Client: The target is a bacterial pyridoxamine 5'-phosphate oxidase N-terminal domain-containing protein: MAQLTPGDVELLTGPHYATVVTLNPDGTPHATVTWIDAEDGHVLVNTAEGRRKARNLRRDPRAAVLVQADPYRWISITGTAVAAETGPVAEAHIDALSRRYDGRPWTPVDGQVRVRFRIRPDRIVRYG

The starting antibody Fv is: VH: EVQLVESGGGLVQPGGSLRLSCAASGFNIIIYHMHWVRQAPGKGLEWVASIIPFFAATSYADSVKGRFTISADTSKNTAYLQMNSLRAEDTAVYYCARDEEDFFEYWGQGTLVTVSS VL: DIQMTQSPSSLSASVGDRVTITCRASQSIDNDLAWYQQKPGKAPKLLIYSAYILDSGVPSRFSGSRSGTDFTLTISSLQPEDFATYYCQQNYSGRATFGQGTKVEIK

Predicted starting complex, target first:
């Protein structure tokens, strides 16, 4: 069982985009670029219900997360989604992410349901 | 208030070139999969091209490969479709769409491209 | 590429009728199918994604279902505003393909 170091948290809570990998029903990988976060030793991924990563994680909770500051400083986390949080907590979280990455509050999308997945790190590979 | 606004359509002769723009607002295109979809008059929808700007990863329908180039300028939050060697069968309304990881919830209004002598 | 075979190409029905439109995928696409409504002169509008999940603001008279590679859009009680052309679409492969469309005419 792996634990996030303060350096890992700094990468995950900074302005760097993450590549998040989930598993399709046939076992092939689905990779997307997204905003990322960390809290209480977990990696946080905020998305919307109905998107492929959300459908994938609800079926198969295995995930990988790659965050790089540059080609010579990055972390790769193999993890397991242990919670899917919706409602006000997910909405507050996407607003916080919007302020970090885009410098503005999140504009709610009518009818869209935000979901925040909590991913427990199982293995961490670091470079740099 | 996600919006996509296409522009750059018009009348062009066969063999000519045209550049379409898709100006995005309400989100940053860098992490999204952006698409062009076209519809010839009286016909169905045909996917044309896609880009993930963060990776500069592109894909093209066989009917346009080698002639069309999709690109993005993230500083302008805009995707582009460069159309070269245009043919009459390229006549269509061209839509920009944002991929919600397997479906297109947000579409622009479309821009008409007419290829005729 | 994955072929989407949509039927019928057109249909005519009365207000209140139950309407069904089908799409068949040339291979398994799991639930990765969307349905769109398009009115003349307008961009397509998403109705259903993941084969059966209604998009926001879509009336409950619309529903989607799947049996293997066969997908169905159902309008349980047709309304005058449902006059439109309907398209199915897959993006399982990352190269989207659409059905040929079904024009629904209200009498």
């Amino acid at each position: 069982m792996a634990q996030l170091t303060p350096g890992d948290v700094e990468l995950l809570t900074g302005p760097h985009y993450a590549t998040v990998v989930t598993l399709n029903p046939d076992g092939t990988p689905h990779a997307t670029v997204t905003w990322i976060d960390a809290e209480d030793g977990h990696v946080l991924v905020n998305t919307a219900e109905g998107r492929r990563k959300a459908r994938n994680l609800r079926r198969d909770p295995r995930a990988a997360v790659l965050v790089q500051a540059d080609p010579y400083r990055w972390i790769s986390i193999t993890g397991t989604a242990v919670a899917a949080e919706t409602g006000p907590v997910a909405e507050a979280h996407i607003d916080a992410l919007s302020r970090r990455y885009d410098g503005r509050p999140w504009t709610p999308v009518d009818g869209q349901v935000r979901v925040r997945f909590r991913i427990r790190p199982d293995r961490i590979v670091r470079y740099g | 208030e996600v919006q996509l606004v296409e522009s750059g359509g018009g009348l062009v002769q066969p063999g000519g070139s045209l550049r379409l723009s898709c100006a995005a607002s309400g989100f940053n295109i860098i992490i999204y999969h952006m698409h062009w979809v076209r519809q010839a008059p009286g016909k169905g929808l045909e996917w044309v091209a896609s880009i993930i700007p963060f990776f500069a990863a592109t894909s093209y329908a066989d009917s346009v490969k080698g002639r069309f180039t999709i690109s993005a300028d993230t500083s302008k939050n805009t995707a582009y479709l460069q159309m070269n060697s245009l043919r009459a069968e390229d006549t269509a309304v061209y839509y920009c769409a944002r991929d919600e990881e397997d479906f297109f919830e947000y579409w622009g209004q479309g821009t008409l491209v007419t290829v005729s002598s | 590429d994955i072929q989407m075979t949509q039927s019928p190409s057109s249909l005519s029905a009365s207000v209140g009728d139950r309407v069904t439109i089908t799409c068949r995928a040339s291979q398994s696409i799991d639930n990765d199918l969307a349905w769109y409504q398009q009115k003349p002169g307008k961009a397509p509008k998403l109705l259903i994604y993941s084969a059966y999940i209604l998009d926001s603001g879509v009336p409950s008279r619309f529903s989607g279902s799947r049996s293997g590679t066969d997908f169905t859009l159902t309008i349980s009680s047709l309304q005058p505003e449902d006059f439109a052309t309907y398209y199915c679409q897959q993006n399982y492969s990352g190269r989207a393909t659409f059905g040929q469309g079904t024009k629904v005419e209200i009498k």

How does it sit on the target?

Consultant: The structures and binding effects here are all predictions, and none comes from a measurement. HC and LC mark the antibody's heavy and light chains, each numbered sequentially; residues without either label are the target's.

The acidic CDR-H3 residues HC E100, HC E101 and HC D102 face a basic stretch of R51, R52, K53 and R55, joined by LC D32. HC I30, HC I31, HC F54 and HC F55 cover a hydrophobic patch around Y17 and V33.

Client: What about F to Y at HC position 54, F to V at HC position 103 and Y to W at LC position 92?

Consultant: HC F54 rests on Y17 and V33, HC F103 grazes G50 and R55, and LC Y92 hydrogen-bonds to D26. Predicted binding is improved, making this design the current lead. HC Y54 keeps both contacts, HC V103 meets R51, and LC W92 lies against N24, P25 and R52, its backbone bonding to R52. Broader packing may help, though no replacement is isolated.

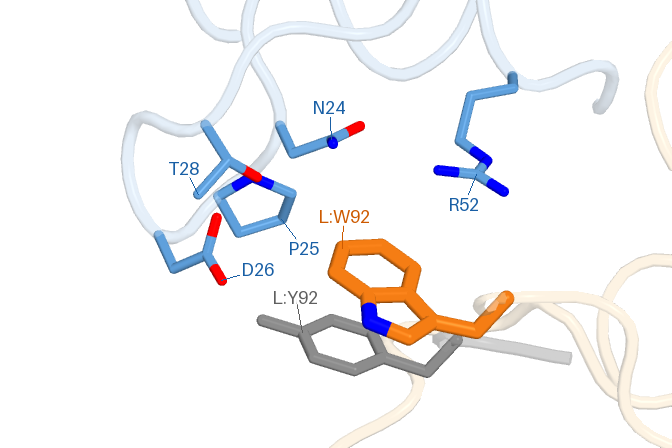
Y to W at LC position 92 near target N24, P25 and R52, with the old side chain gray, the new orange and the target blue. These views use one predicted model apiece and draw its polar contacts as dashes; some don't hold up in repeat predictions, and the text doesn't count them.

Client: And E to Q at HC position 101, D to N at HC position 102 and D to W at LC position 30?

Consultant: These acids form salt bridges with K53, R52 and R55, respectively. Predicted binding is greatly reduced, and the design cannot be placed reliably. Removing three negative charges opposite a basic surface is the likely cause.

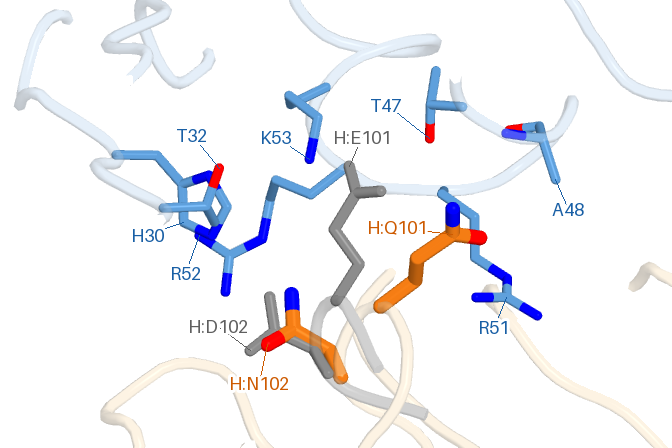
E to Q at HC position 101 and D to N at HC position 102, overlaid on the earlier pose near target R52 and K53.

Client: What does F to Y at HC position 55 do alone?

Consultant: HC F55 sits against V33. With tyrosine, predicted binding is improved, and the replacement is kept. The ring still covers V33, while a new hydrogen bond to T19 probably supplies the gain.

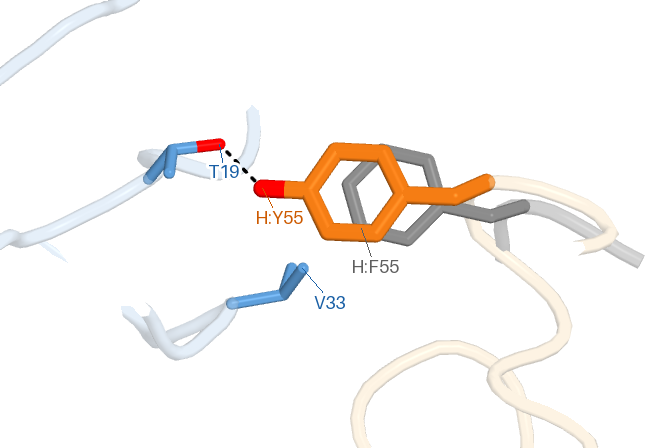
F to Y at HC position 55 beside target T19 and V33.

Client: How about G to K at HC position 26 with D to S at LC position 30?

Consultant: The HC G26 backbone bonds to R104, while LC D30 touches P25 and pairs with R55. Predicted binding is sharply reduced, so the current lead stands. The lysine only brushes R104, and the serine has no stable contact. Adding positive charge near one arginine and removing negative charge near another may both hurt.

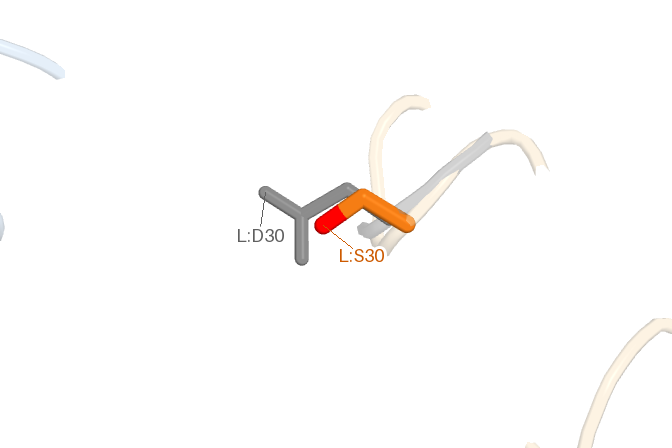
D to S at LC position 30, with the old binder overlaid on the new pose.

Client: Suppose we combine G to Q at HC position 26, E to Y at HC position 100 and W to S at LC position 92?

Consultant: HC G26 bonds to R104, HC E100 pairs with R51, and LC W92 covers N24, P25 and R52. This design's predicted binding is reduced. HC Q26 keeps the backbone bond, and HC Y100 adds hydrogen bonds to V33, T34 and K53. These apparently cannot repay the lost glutamate salt bridge and tryptophan packing.

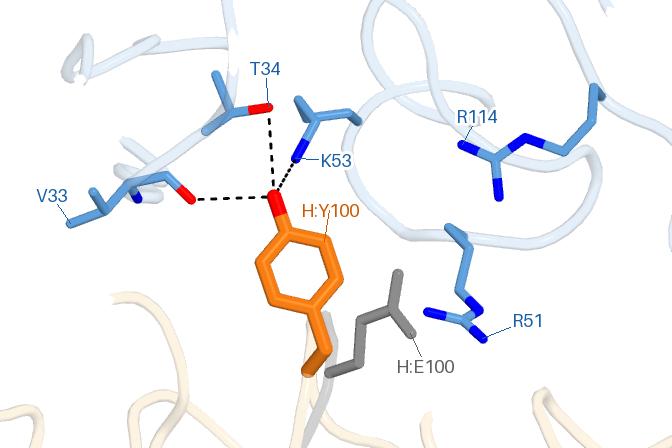
E to Y at HC position 100 among target V33, T34, R51 and K53.

Client: What of A to G at HC position 56, E to D at HC position 105 and N to Y at LC position 31?

Consultant: Only LC N31 has a steady contact, against R55. Predicted binding is improved, and all three replacements carry forward. LC Y31 also lies on R55, perhaps offering the arginine a favorable aromatic face. The two HC positions still make no lasting contact, so their share is unclear.

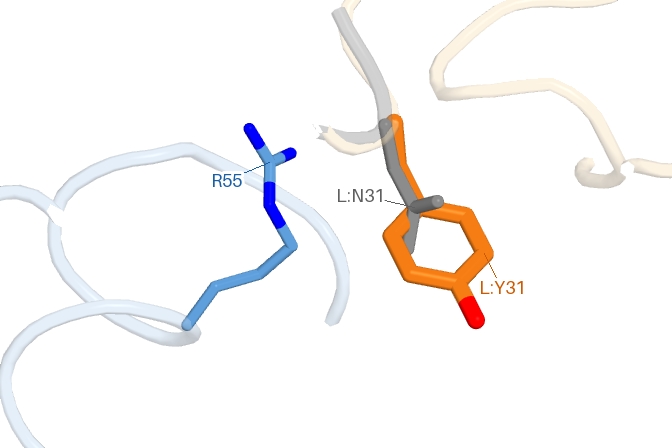
N to Y at LC position 31 beside target R55.

Client: And E to Y at HC position 100 with V to W at HC position 103?

Consultant: Both old residues engage R51, the glutamate through a salt bridge and a backbone bond. Here predicted binding is reduced. Both rings touch R51, and the tyrosine again bonds to V33, T34 and K53, but HC E101 and HC D102 lose their bonds to T47 and H30. Lost charge and added bulk may unsettle the loop.

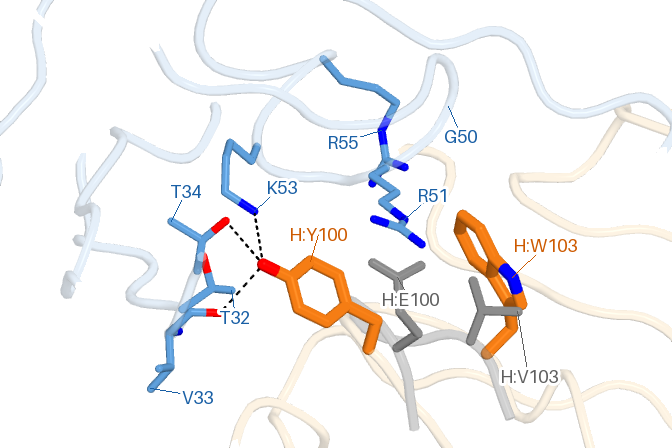
E to Y at HC position 100 and V to W at HC position 103 around target R51 and K53.

Client: What happens with I to E at HC position 52, Y to V at HC position 54 and I to L at LC position 53?

Consultant: HC I52 has no stable contact, HC Y54 spans Y17 and V33, and LC I53 rests on G50. Predicted binding is reduced. The valine keeps V33 but loses Y17, and the other two new residues merely skim the target. Thinner hydrophobic coverage is a plausible reason.

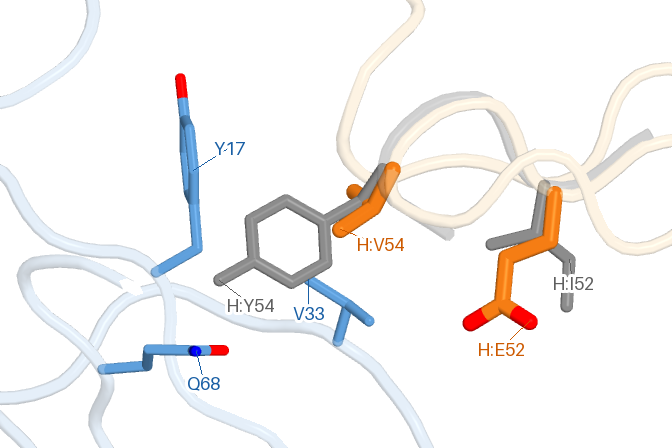
Y to V at HC position 54 and I to E at HC position 52 near target Y17 and V33.

Client: How do Y to H at HC position 54 and S to H at LC position 56 fare?

Consultant: HC Y54 covers Y17 and V33, while LC S56 just reaches V109 and D110. The pair leaves predicted binding reduced. HC H54 retains both partners and LC H56 settles against V109, so the contacts do not explain it. Histidine may be too polar for the hydrophobic patch.

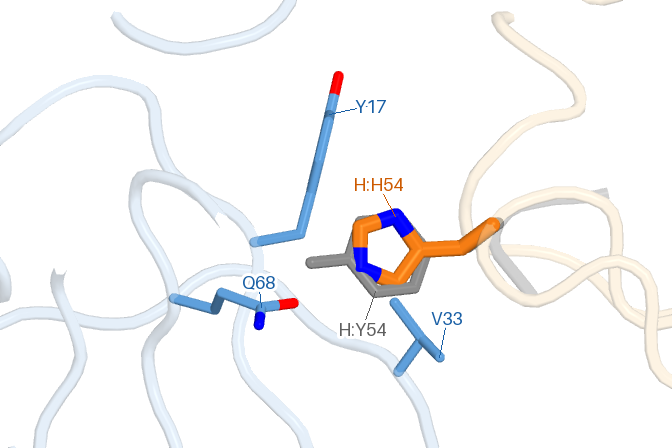
Y to H at HC position 54 near target Y17, V33 and Q68.

Client: What about I to P at HC position 31 and H to T at HC position 33?

Consultant: HC I31 touches Y17, V33 and W35; HC H33 has no steady partner. Predicted binding is improved, and this becomes the current lead. Proline gives up W35 and threonine stays out of contact, but HC N28 gains a hydrogen bond to Y17 and the HC G26 backbone regains one to R104. The pair may favor a better-fitting CDR-H1 shape.

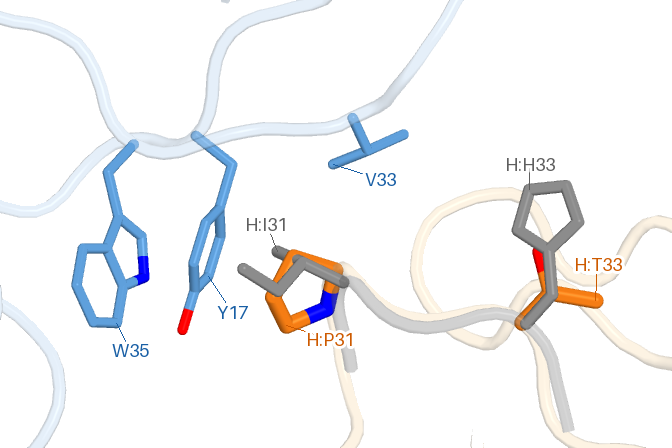
I to P at HC position 31 and H to T at HC position 33, with target Y17, V33 and W35.

Client: And N to S at HC position 28 by itself?

Consultant: HC N28 makes that bond to Y17. Predicted binding is essentially unchanged, and the asparagine stays. The serine's backbone bonds to target D102 instead, which suggests an even trade.

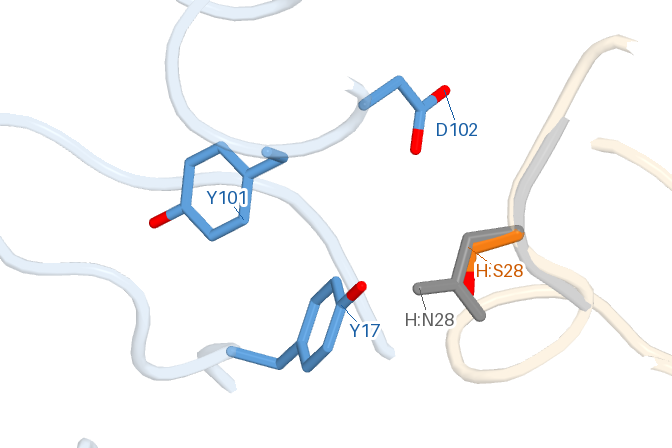
N to S at HC position 28 near target Y17, Y101 and D102.

Client: What follows from I to L at HC position 30, P to F at HC position 31 and D to L at HC position 102?

Consultant: HC I30 and HC P31 sit on Y17, the proline also on V33, while HC D102 bonds to target H30 and pairs with R52. Predicted binding is greatly reduced, with no trustworthy placement. Losing the acid is a likely contributor, though a reshaped CDR-H1 could matter too.

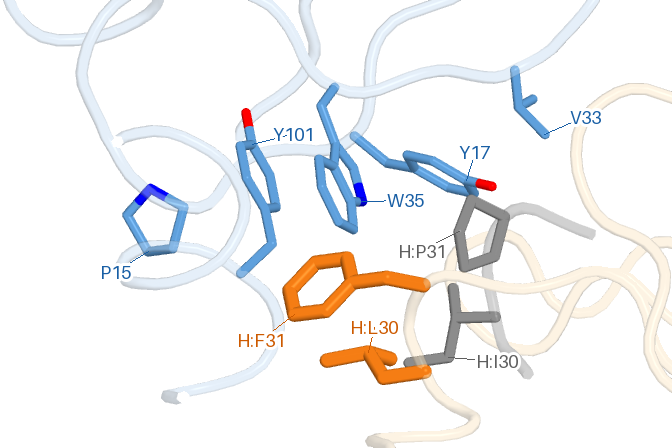
P to F at HC position 31 and I to L at HC position 30 near target Y17, V33 and W35.

Client: How about Y to I at HC position 54, Y to W at LC position 52 and I to V at LC position 53?

Consultant: HC Y54 lies over Y17 and V33, LC Y52 grazes G50, and LC I53 sits against it. Relative to the current lead, predicted binding is reduced. HC I54 keeps both partners and LC W52 still only grazes G50, while LC V53 loses it. That gap or the missing HC ring could be responsible.

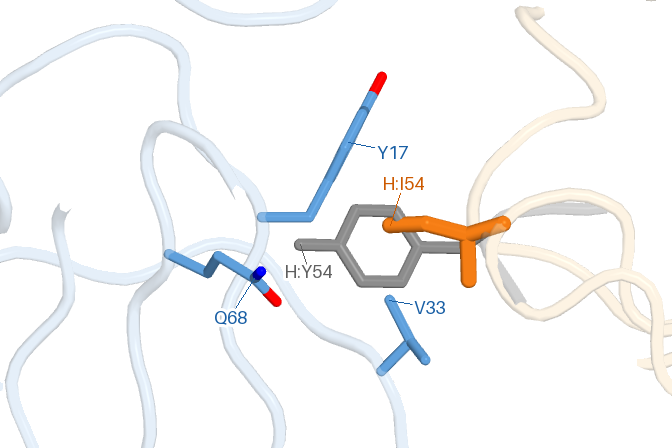
Y to I at HC position 54 near target Y17, V33 and Q68.

Client: And P to M at HC position 31 with W to Y at LC position 92?

Consultant: HC P31 contacts Y17 and V33, and LC W92 now rests on N24 and R52. Predicted binding is reduced. Methionine additionally reaches T34 and W35, while tyrosine exchanges the tryptophan's packing for a bond to D26. Proline's rigidity or tryptophan's broad face may be worth more than the added contacts.

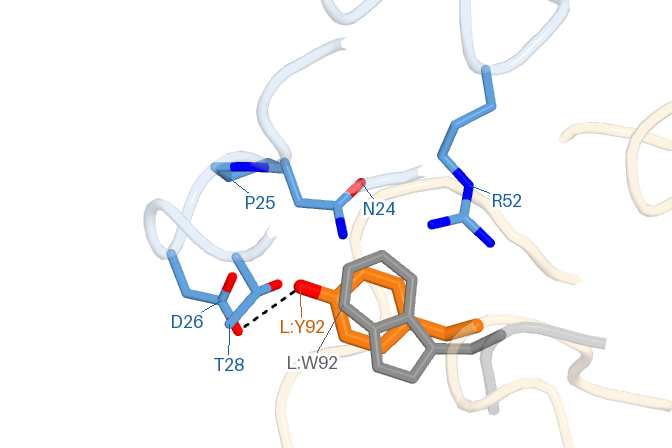
W to Y at LC position 92 near target N24, D26 and R52.

Client: What about N to L at HC position 28, E to Q at HC position 101 and D to V at LC position 30?

Consultant: HC N28 bonds to Y17, and LC D30 pairs with R55. HC E101 pairs with K53 and bonds to T47 and the backbone of R52 and K53. Together, the replacements leave predicted binding strongly reduced. Glutamine bonds to T34, T47 and K53 but loses the backbone grip, leucine only brushes the target, and valine touches P25 alone. The two missing salt bridges probably weigh heavily.

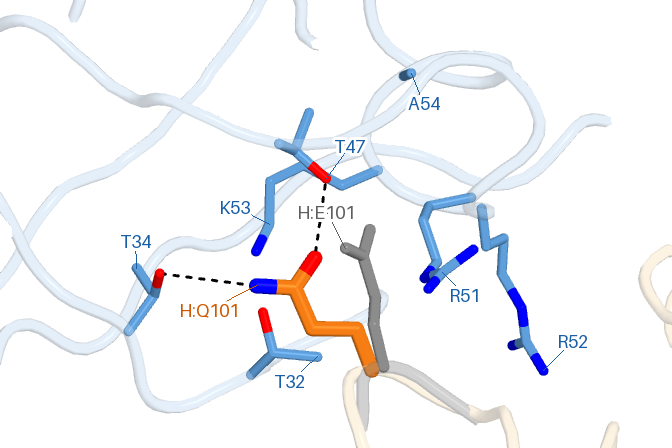
E to Q at HC position 101 among target T34, T47 and K53.

Client: And G to E at HC position 26, E to Q at HC position 101 and I to S at LC position 53?

Consultant: HC G26 bonds to R104, HC E101 holds T47, R52 and K53, and LC I53 meets G50. Predicted binding is reduced. HC E26 forms a salt bridge with R104, the glutamine bonds to T32, V33 and K53, and the serine loses contact. The new ion pair seemingly cannot offset the other losses.

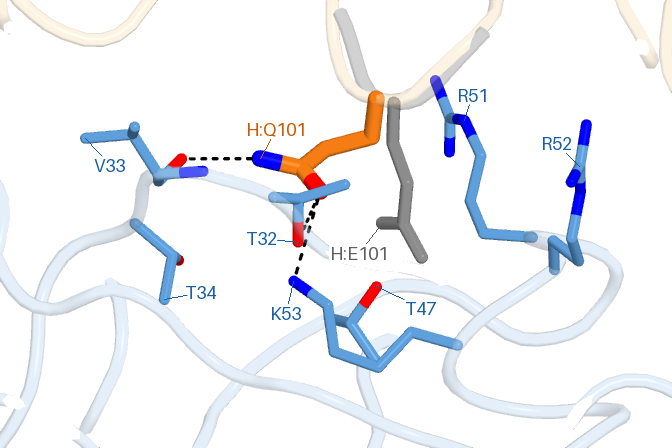
E to Q at HC position 101 among target T32, V33 and K53.

Client: Which design is best overall?

Consultant: The current lead, whose predicted binding is greatly improved over the start, with a confidently modelled interface. It carries HC P31, HC T33, HC Y54, HC Y55, HC G56, HC V103, HC D105, LC Y31 and LC W92.

Its sequence is: VH: EVQLVESGGGLVQPGGSLRLSCAASGFNIIPYTMHWVRQAPGKGLEWVASIIPYYGATSYADSVKGRFTISADTSKNTAYLQMNSLRAEDTAVYYCARDEEDVFDYWGQGTLVTVSS VL: DIQMTQSPSSLSASVGDRVTITCRASQSIDYDLAWYQQKPGKAPKLLIYSAYILDSGVPSRFSGSRSGTDFTLTISSLQPEDFATYYCQQNWSGRATFGQGTKVEIK

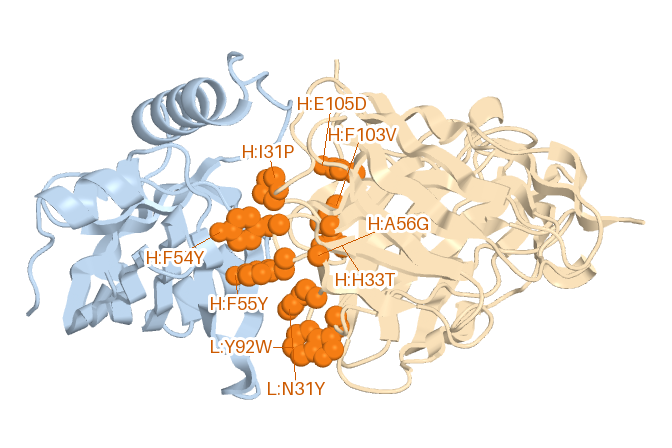
The final complex, with the target pale blue, the binder pale orange and side chains that differ from the start as orange spheres.

Client: What does this target want from a binder?

Consultant: The predictions favor acids at HC positions 100, 101 and 102 and LC position 30, which face R51, R52, K53 and R55 alongside the unvaried LC D32. Around those charges, they favor packing from HC V103, LC Y31, LC I53 and LC W92. At Y17 and V33, they favor a compact HC P31 and tyrosines at HC positions 54 and 55, the latter bonding to T19. Only that last gain is isolated; the other preferences are inferred from grouped replacements.

Avoid neutralizing the interface acids, since every design that does so has reduced predicted binding, even when new hydrogen bonds appear. The predictions also lean against smaller side chains at HC position 54 or LC position 92.